# Nanobody designs against a DUF2087 domain-containing protein

The target, a DUF2087 domain-containing protein from Oscillospiraceae: MTAPELSAQEKERILRGAVSSLSPLRLKVLPSKTAKKLVVLEAVAELFYPGETYTQAEVNARLEEIYPDPVTLRRDLVDFHFLCRTSDGARYWRPEPMQK

The starting nanobody, numbered sequentially along its chain: QVQLVESGGGLVQAGGSLRLSCAASGRTDDILTMGWFRQAPGKEREFVAAIILYNGGTYYADSVKGRFTISRDNAKNTVYLQMNSLKPEDTAVYYCAAIEKPSSEVENESVYDYWGQGTQVTVSS

A model of the two together, with the target as the first chain:
């Protein structure tokens, strides 16, 4: 497979380059390169609790606290499989943990 | 720029098992998702399973859930489809496919950028 997993050190470097703050999480940039974007999106997804569902407005409100363009961030979370949604967009949730 | 080659198809009796493989080669660094589709004679190609290569998430068509398992081996650039409890209606040509662009629609064949040549699976009663 040609998309090798990044080390913890590489992930931390990418994340620190993309944020203005880690606690509370604040993004200064949403990376365009896929490998870096995945690292950022994984961190953003942690703001949502497993087992809960959210409306689109609730998702956007949480994302607005982190990044000025919550719609782009929400679309990326869905497109990169960090959030799931109903086909009509009424409900969002984190996917269940994957079995290894 | 990406080549996909399926293998492992064949003839098997109902209730049996087969394991399909799909080896990817070429410029595979940007492949995000790989999946399996199948086409029976006289029918439209249908989604079977997909795996998200960077997080291991899996998706299955309802007709195969619980019987088929998709898996990956990143070191070998290969995905597998383990097919158990096979039925005559599973008879089809099975195609491997890959996505370079992010898409939540992994069941939609139009989002897949690369396709293999297919491997025949025949399940006799």
């Amino acid at each position: 497979m040609t998309a090798p997993e990044l080390s913890a050190q590489e992930k931390e470097r990418i994340l620190r380059g993309a944020v203005s703050s880690l606690s509370p999480l604040r993004l200064k940039v949403l990376p365009s390169k896929t490998a870096k974007k995945l690292v950022v999106l994984e961190a953003v997804a942690e703001l949502f609790y497993p087992g809960e569902t959210y409306t689109q407005a609730e998702v956007n409100a949480r994302l607005e606290e982190i990044y000025p363009d919550p719609v782009t961030l929400r679309r990326d979370l869905v497109d990169f499989h960090f959030l799931c949604r109903t086909s009509d967009g009424a409900r969002y949730w984190r996917p269940e943990p994957m079995q290894k | 720029q990406v080549q996909l080659v399926e293998s492992g198809g064949g003839l098997v009796q109902a209730g049996g098992s087969l394991r399909l493989s799909c080896a990817a080669s070429g410029r595979t660094d940007d492949i995000l998702t790989m999946g399996w589709f199948r086409q029976a004679p006289g029918k439209e190609r249908e989604f079977v399973a997909a795996i998200i290569l960077y997080n291991g998430g899996t998706y299955y068509a309802d007709s195969v859930k619980g019987r088929f398992t998709i898996s990956r081996d990143n070191a070998k650039n290969t995905v597998y489809l383990q097919m158990n409890s096979l039925k005559p209606e599973d008879t089809a040509v099975y195609y491997c496919a890959a996505i370079e662009k992010p898409s939540s629609e992994v069941e939609n064949e139009s989002v897949y950028d690369y396709w293999g040549q297919g491997t025949q699976v025949t399940v006799s009663s």

Every structure and outcome here was computed, and no affinity was measured.

## 1. D29Y, T58I and Y59A

We began with the nanobody's D29 in CDR1, which grazed target T2, and two CDR2 residues: T58 brushed target M98, while Y59 lay against target H81 and hydrogen-bonded to it. The design was predicted to bind worse, so the starting nanobody remained the incumbent, our best so far. No reliable pose emerged. Alanine cannot supply Y59's ring or hydroxyl, though any of the mutations could have been responsible.

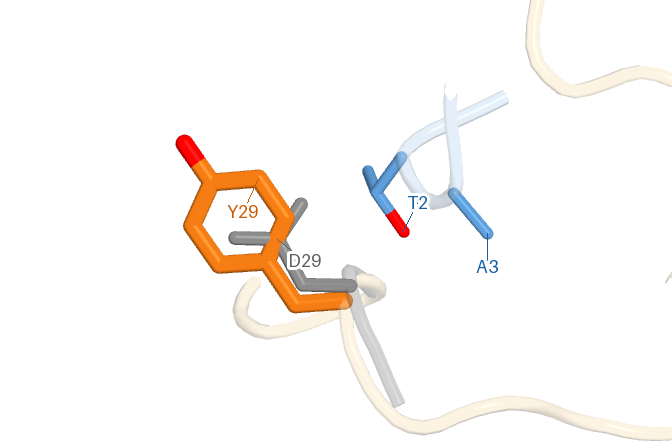
D29Y overlaid on the earlier pose near target T2 and A3, with the old side chain gray, the new one orange and target residues blue. Dashes in these pictures mark polar contacts in a single prediction; some don't hold up in repeat predictions, and the text doesn't count them.

## 2. D29L, Y54M and P102W

Alongside D29, this design changed Y54 in CDR2, which nestled against target L38, F80 and F82 and hydrogen-bonded to the F80 backbone. P102 in CDR3 rested on target D79 and F80. The modelled interface deteriorated, and its geometry was uncertain. Disturbing both neighbours of F80 may have been costly.

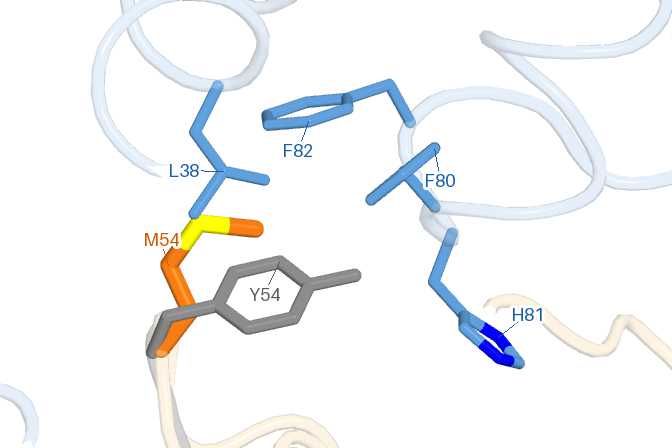
Y54M overlaid on the earlier pose, with target L38, F80, H81 and F82.

## 3. Y54L, S103R and S104L

Here Y54 changed with two CDR3 serines: S103, whose backbone hydrogen-bonded to target H81, and S104, which touched target V78. The mutations were expected to hurt. Without a trustworthy pose, we could only suspect the lost tyrosine or crowding from the larger CDR3 residues.

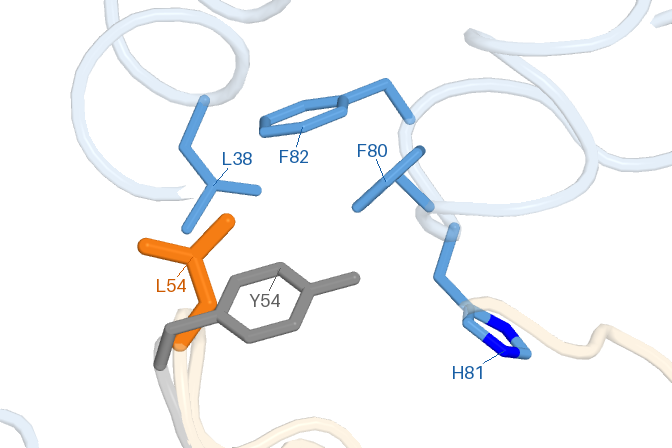
Y54L overlaid on the earlier pose, with target L38, F80, H81 and F82.

## 4. D29H

What about changing D29 alone, with its faint contact to target T2? Predicted binding was about the same, and the incumbent stayed. Histidine skimmed target M1, T2 and A3, and nanobody M34 gained contact with M1. Apparently the acidic side chain was dispensable.

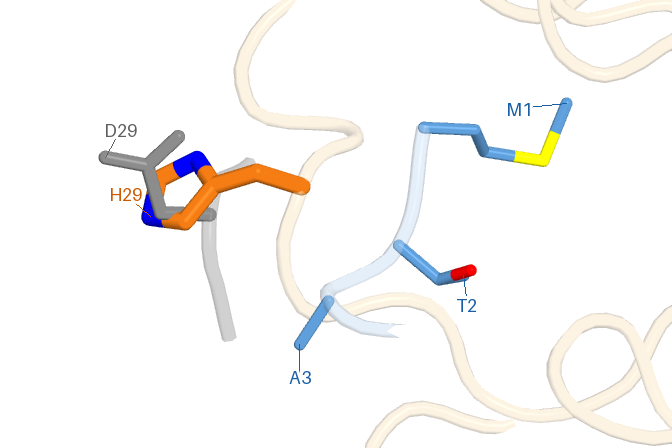
D29H beside target M1, T2 and A3.

## 5. L53Y

L53 in CDR2 leaned on target M1. Tyrosine here was predicted to destabilize the complex. The model settled on no clear arrangement, but a broad, polar-tipped ring may suit that methionine less well than leucine does.

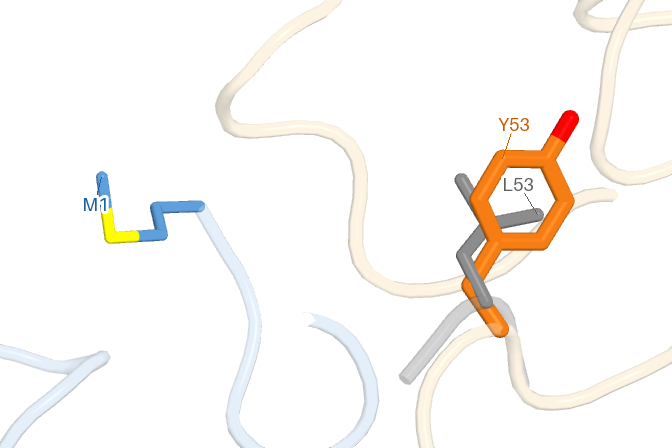
L53Y near target M1.

## 6. P102D and S104W

Back in CDR3, P102 and S104 together covered target V78, D79 and F80. This pair was predicted to bind worse and gave no dependable pose. Aspartate might repel D79, or tryptophan might be too large beside V78.

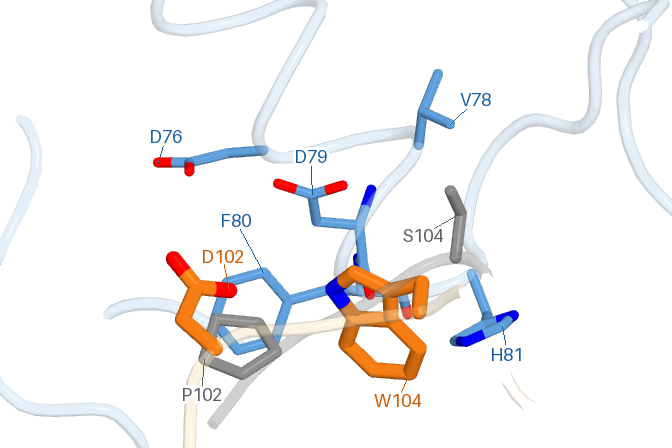
P102D and S104W overlaid on the earlier pose, with target D76, V78, D79, F80 and H81.

## 7. T28Y

T28 in CDR1 had no consistent contact with the target. Tyrosine left predicted binding roughly unchanged, and we kept the incumbent. The pose was unreliable, so this told us little about the position.

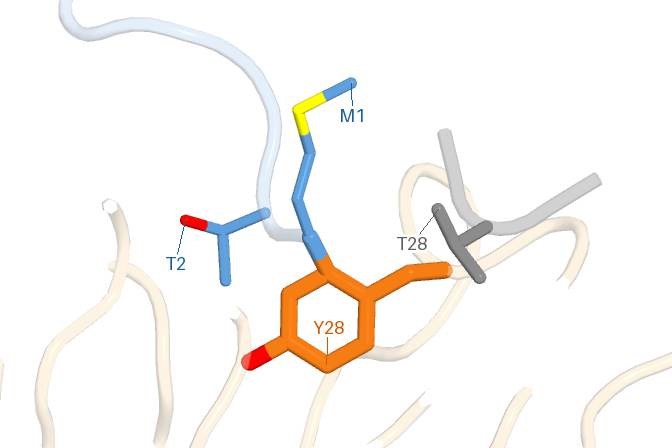
T28Y near target M1 and T2.

## 8. T28I, L32N and Y59L

T28 now changed with L32, a CDR1 residue brushing target T34 and F80, and Y59, the partner of target H81. The modelled interface deteriorated, with no convincing pose. Losing Y59's hydrogen bond was again a plausible cause, though not an isolated one.

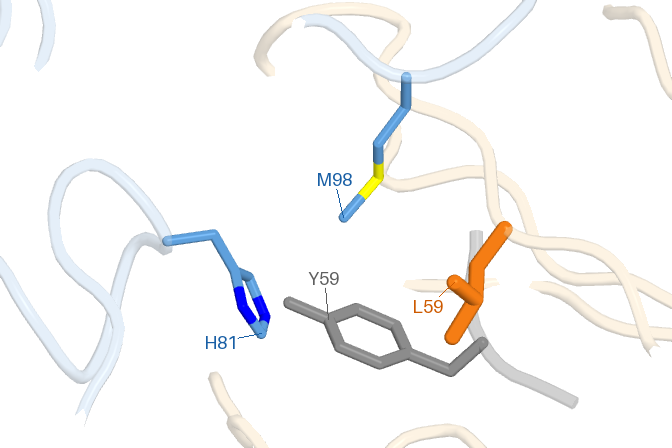
Y59L near target H81 and M98.

## 9. Y54N and Y59S

Both CDR2 tyrosines became small polar residues, Y54 at the target's L38, F80 and F82 patch and Y59 at H81. This was expected to hurt. The placement was uncertain, but asparagine and serine probably lacked the reach and surface of the rings.

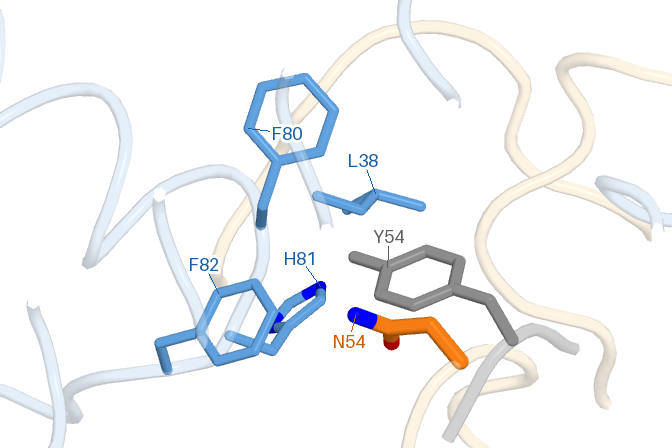
Y54N near target L38, F80, H81 and F82.

## 10. G57L

G57 in CDR2 only grazed target M98. With leucine, the design was predicted to bind far better and became the incumbent. L57 settled against target P95, plausibly burying nonpolar surface that glycine could not reach. Elsewhere, nanobody T28 gained hydrogen bonds to the target's M1 backbone and L53 gained contact with T2, which may also have contributed.

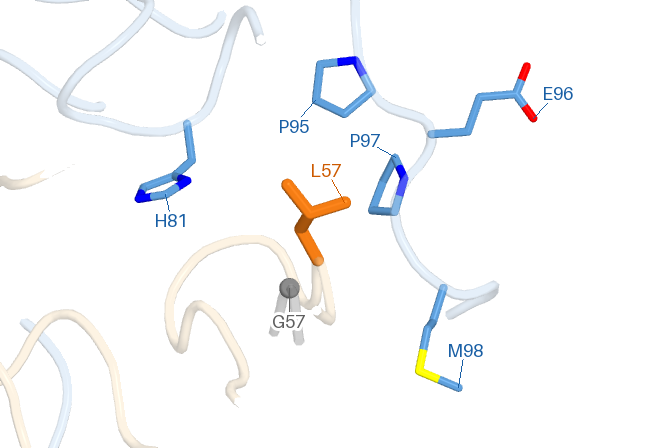
G57L with target H81, P95, E96, P97 and M98.

## 11. Y54M

With L57 in place, Y54 was changed alone, still starting from contacts with target L38, F80 and F82. Methionine was predicted to destabilize the complex. It kept L38 and F82 but lost both the contact and the hydrogen bond with F80. Nanobody L32 picked up F80, while T28, L53 and framework N77 lost interactions with target M1 and T2. Hydrophobicity alone seemed insufficient at position 54.

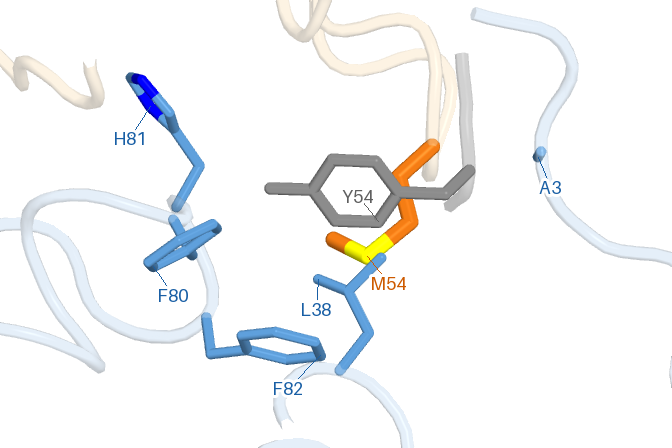
Y54M with target A3, L38, F80, H81 and F82.

## 12. L53H

In the incumbent, L53 lay against target M1 and T2. The histidine design was predicted to bind worse. H53 merely brushed T2, and nanobody T28 lost its hydrogen bonds to M1, although D29 gained one. Taken with L53Y, this suggested a preference for an aliphatic side chain over a polar ring.

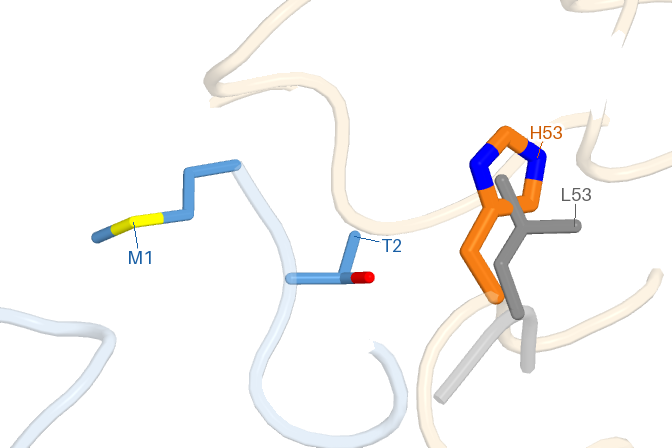
L53H beside target M1 and T2.

## 13. I31Y and Y59R

I31 in CDR1 shared a backbone-to-backbone hydrogen bond with target M1, and Y59 still held target H81. The modelled interface deteriorated sharply, leaving no credible pose. Arginine may have been a poor substitute for Y59's ring, or the new tyrosine may have crowded CDR1.

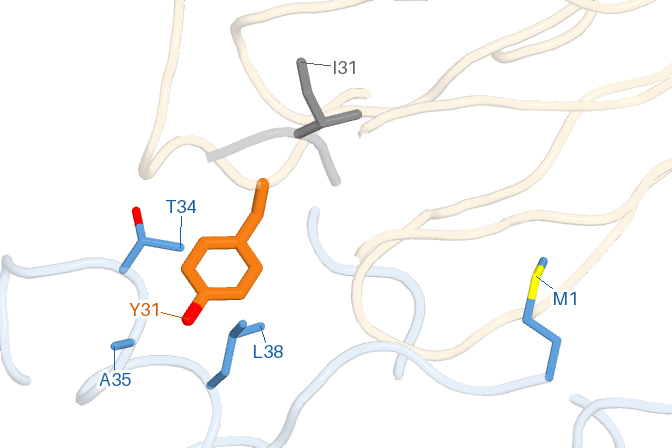
I31Y near target M1, T34, A35 and L38.

## 14. I31L and S103T

These mutations were conservative. I31 had its backbone bond to target M1, while S103's backbone bonded to the target's D79 backbone and to H81. The pair was expected to help, and both entered the incumbent. L31's backbone now bonded to target T2, and T103 kept serine's bonds. Such similar contacts did not clearly explain the gain.

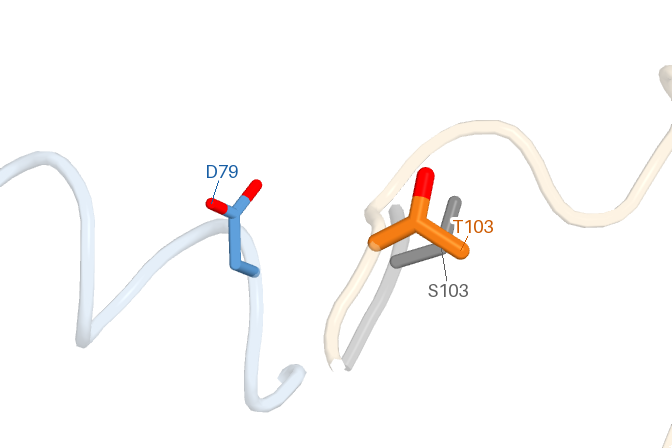
S103T beside target D79.

## 15. L32V, Y54P and S104N

L32 lightly touched target T34 and F80, Y54 occupied its hydrophobic patch, and S104 met target V78. This design was predicted to bind far worse. P54 retained only L38, V32 just grazed F80, and N104 kept V78. Framework N74 also lost target M1. Losing Y54's hydrogen bond and aromatic contacts was the likeliest cause, though the other mutations may have added to it.

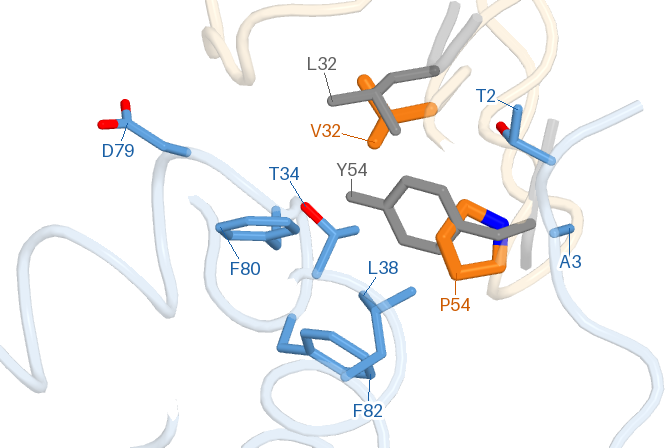
Y54P and L32V with target T2, A3, T34, L38, D79, F80 and F82.

## 16. N55R, G56P and V106I

In CDR2, N55 hydrogen-bonded to the target's H81 backbone and G56 skimmed M98; in CDR3, V106 just reached H81. Together the mutations were predicted to stabilize the complex, giving a new incumbent. R55 kept the bond and added contact with F82, P56 brushed P97, M98 and K100, and I106 pressed against H81. Nanobody Y54 lost F82, and L31 lost its bond to T2. Fuller packing around H81 or a stiffer CDR2 may have outweighed those losses.

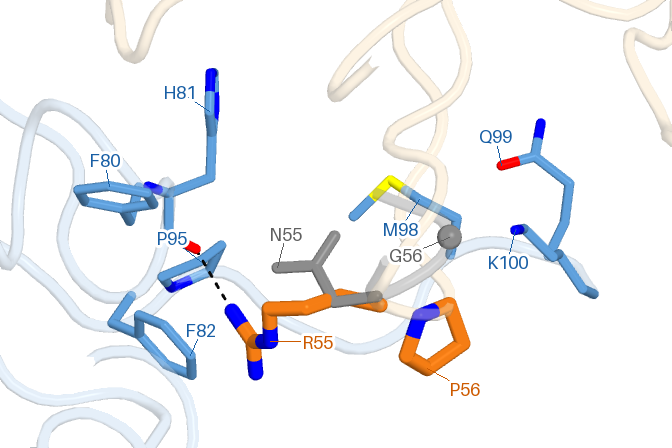
N55R and G56P with target F80, H81, F82, P95, M98, Q99 and K100.

## 17. R55L

R55 bonded to the target's H81 backbone and lay along F82. Leucine made little difference to predicted binding, so arginine stayed. L55 gave up the hydrogen bond but contacted both H81 and F82, and nanobody Y54 regained F82. Packing seemed to compensate for the missing bond.

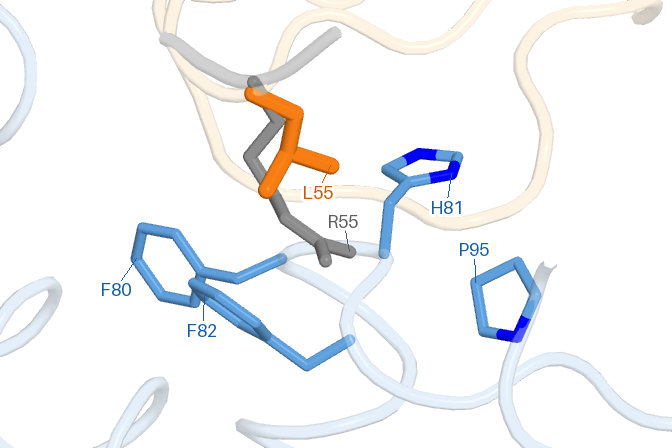
R55L with target F80, H81, F82 and P95.

## 18. R55I and T103S

R55, at target H81 and F82, changed together with T103, whose backbone bonded to target D79 and H81. The modelled interface held about level, and the incumbent stood. I55 behaved like leucine, S103 preserved the backbone bonds, and nanobody L32 and Y54 gained contact with F80 and F82, respectively. Neither arginine's charge nor threonine's methyl group appeared essential.

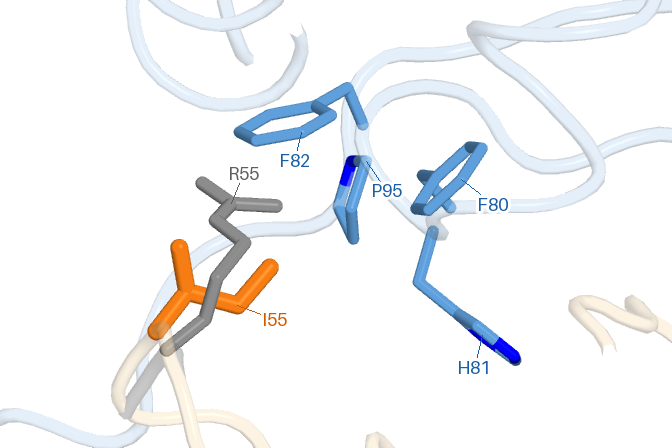
R55I with target F80, H81, F82 and P95.

## What this target wants from a binder

The best was design 16, carrying I31L, N55R, G56P, G57L, S103T and V106I. It had a confidently modelled interface and was predicted to bind far better than the start.

Its sequence: QVQLVESGGGLVQAGGSLRLSCAASGRTDDLLTMGWFRQAPGKEREFVAAIILYRPLTYYADSVKGRFTISRDNAKNTVYLQMNSLKPEDTAVYYCAAIEKPTSEIENESVYDYWGQGTQVTVSS

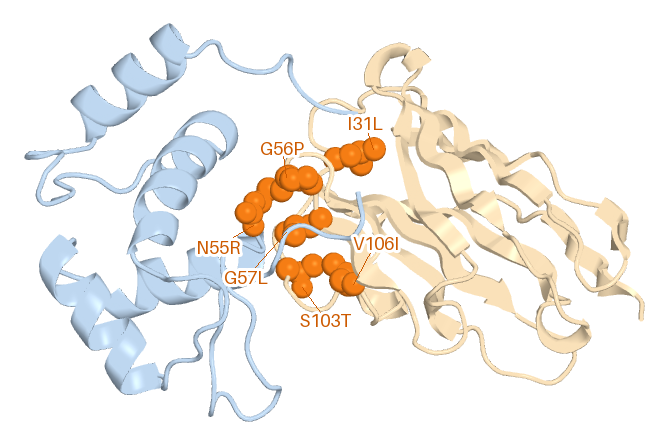
The final complex, with the target pale blue, the nanobody pale orange and side chains that differ from the start as orange spheres.

The predictions favored a binder that surrounded target H81, here with I52, L57, Y59 and I106, and hydrogen-bonded along the D79 to H81 stretch. They favored tyrosine at 54, covering target L38 and F80 and bonding to the F80 backbone. Leucine at 57, reaching target P95, gave the clearest predicted gain from a single mutation.

Position 55 accepted arginine, leucine or isoleucine against target F82. Position 103 worked through its backbone, with serine or threonine. P102 and S104 covered target V78 to F80, while T28 bonded to the M1 backbone.

The predictions argued against replacing Y54 or putting polar rings at 53. Replacing Y59, or placing bulky or charged residues at 102 to 104, also accompanied worse predicted binding, but only in combination with other mutations, so those warnings are less certain.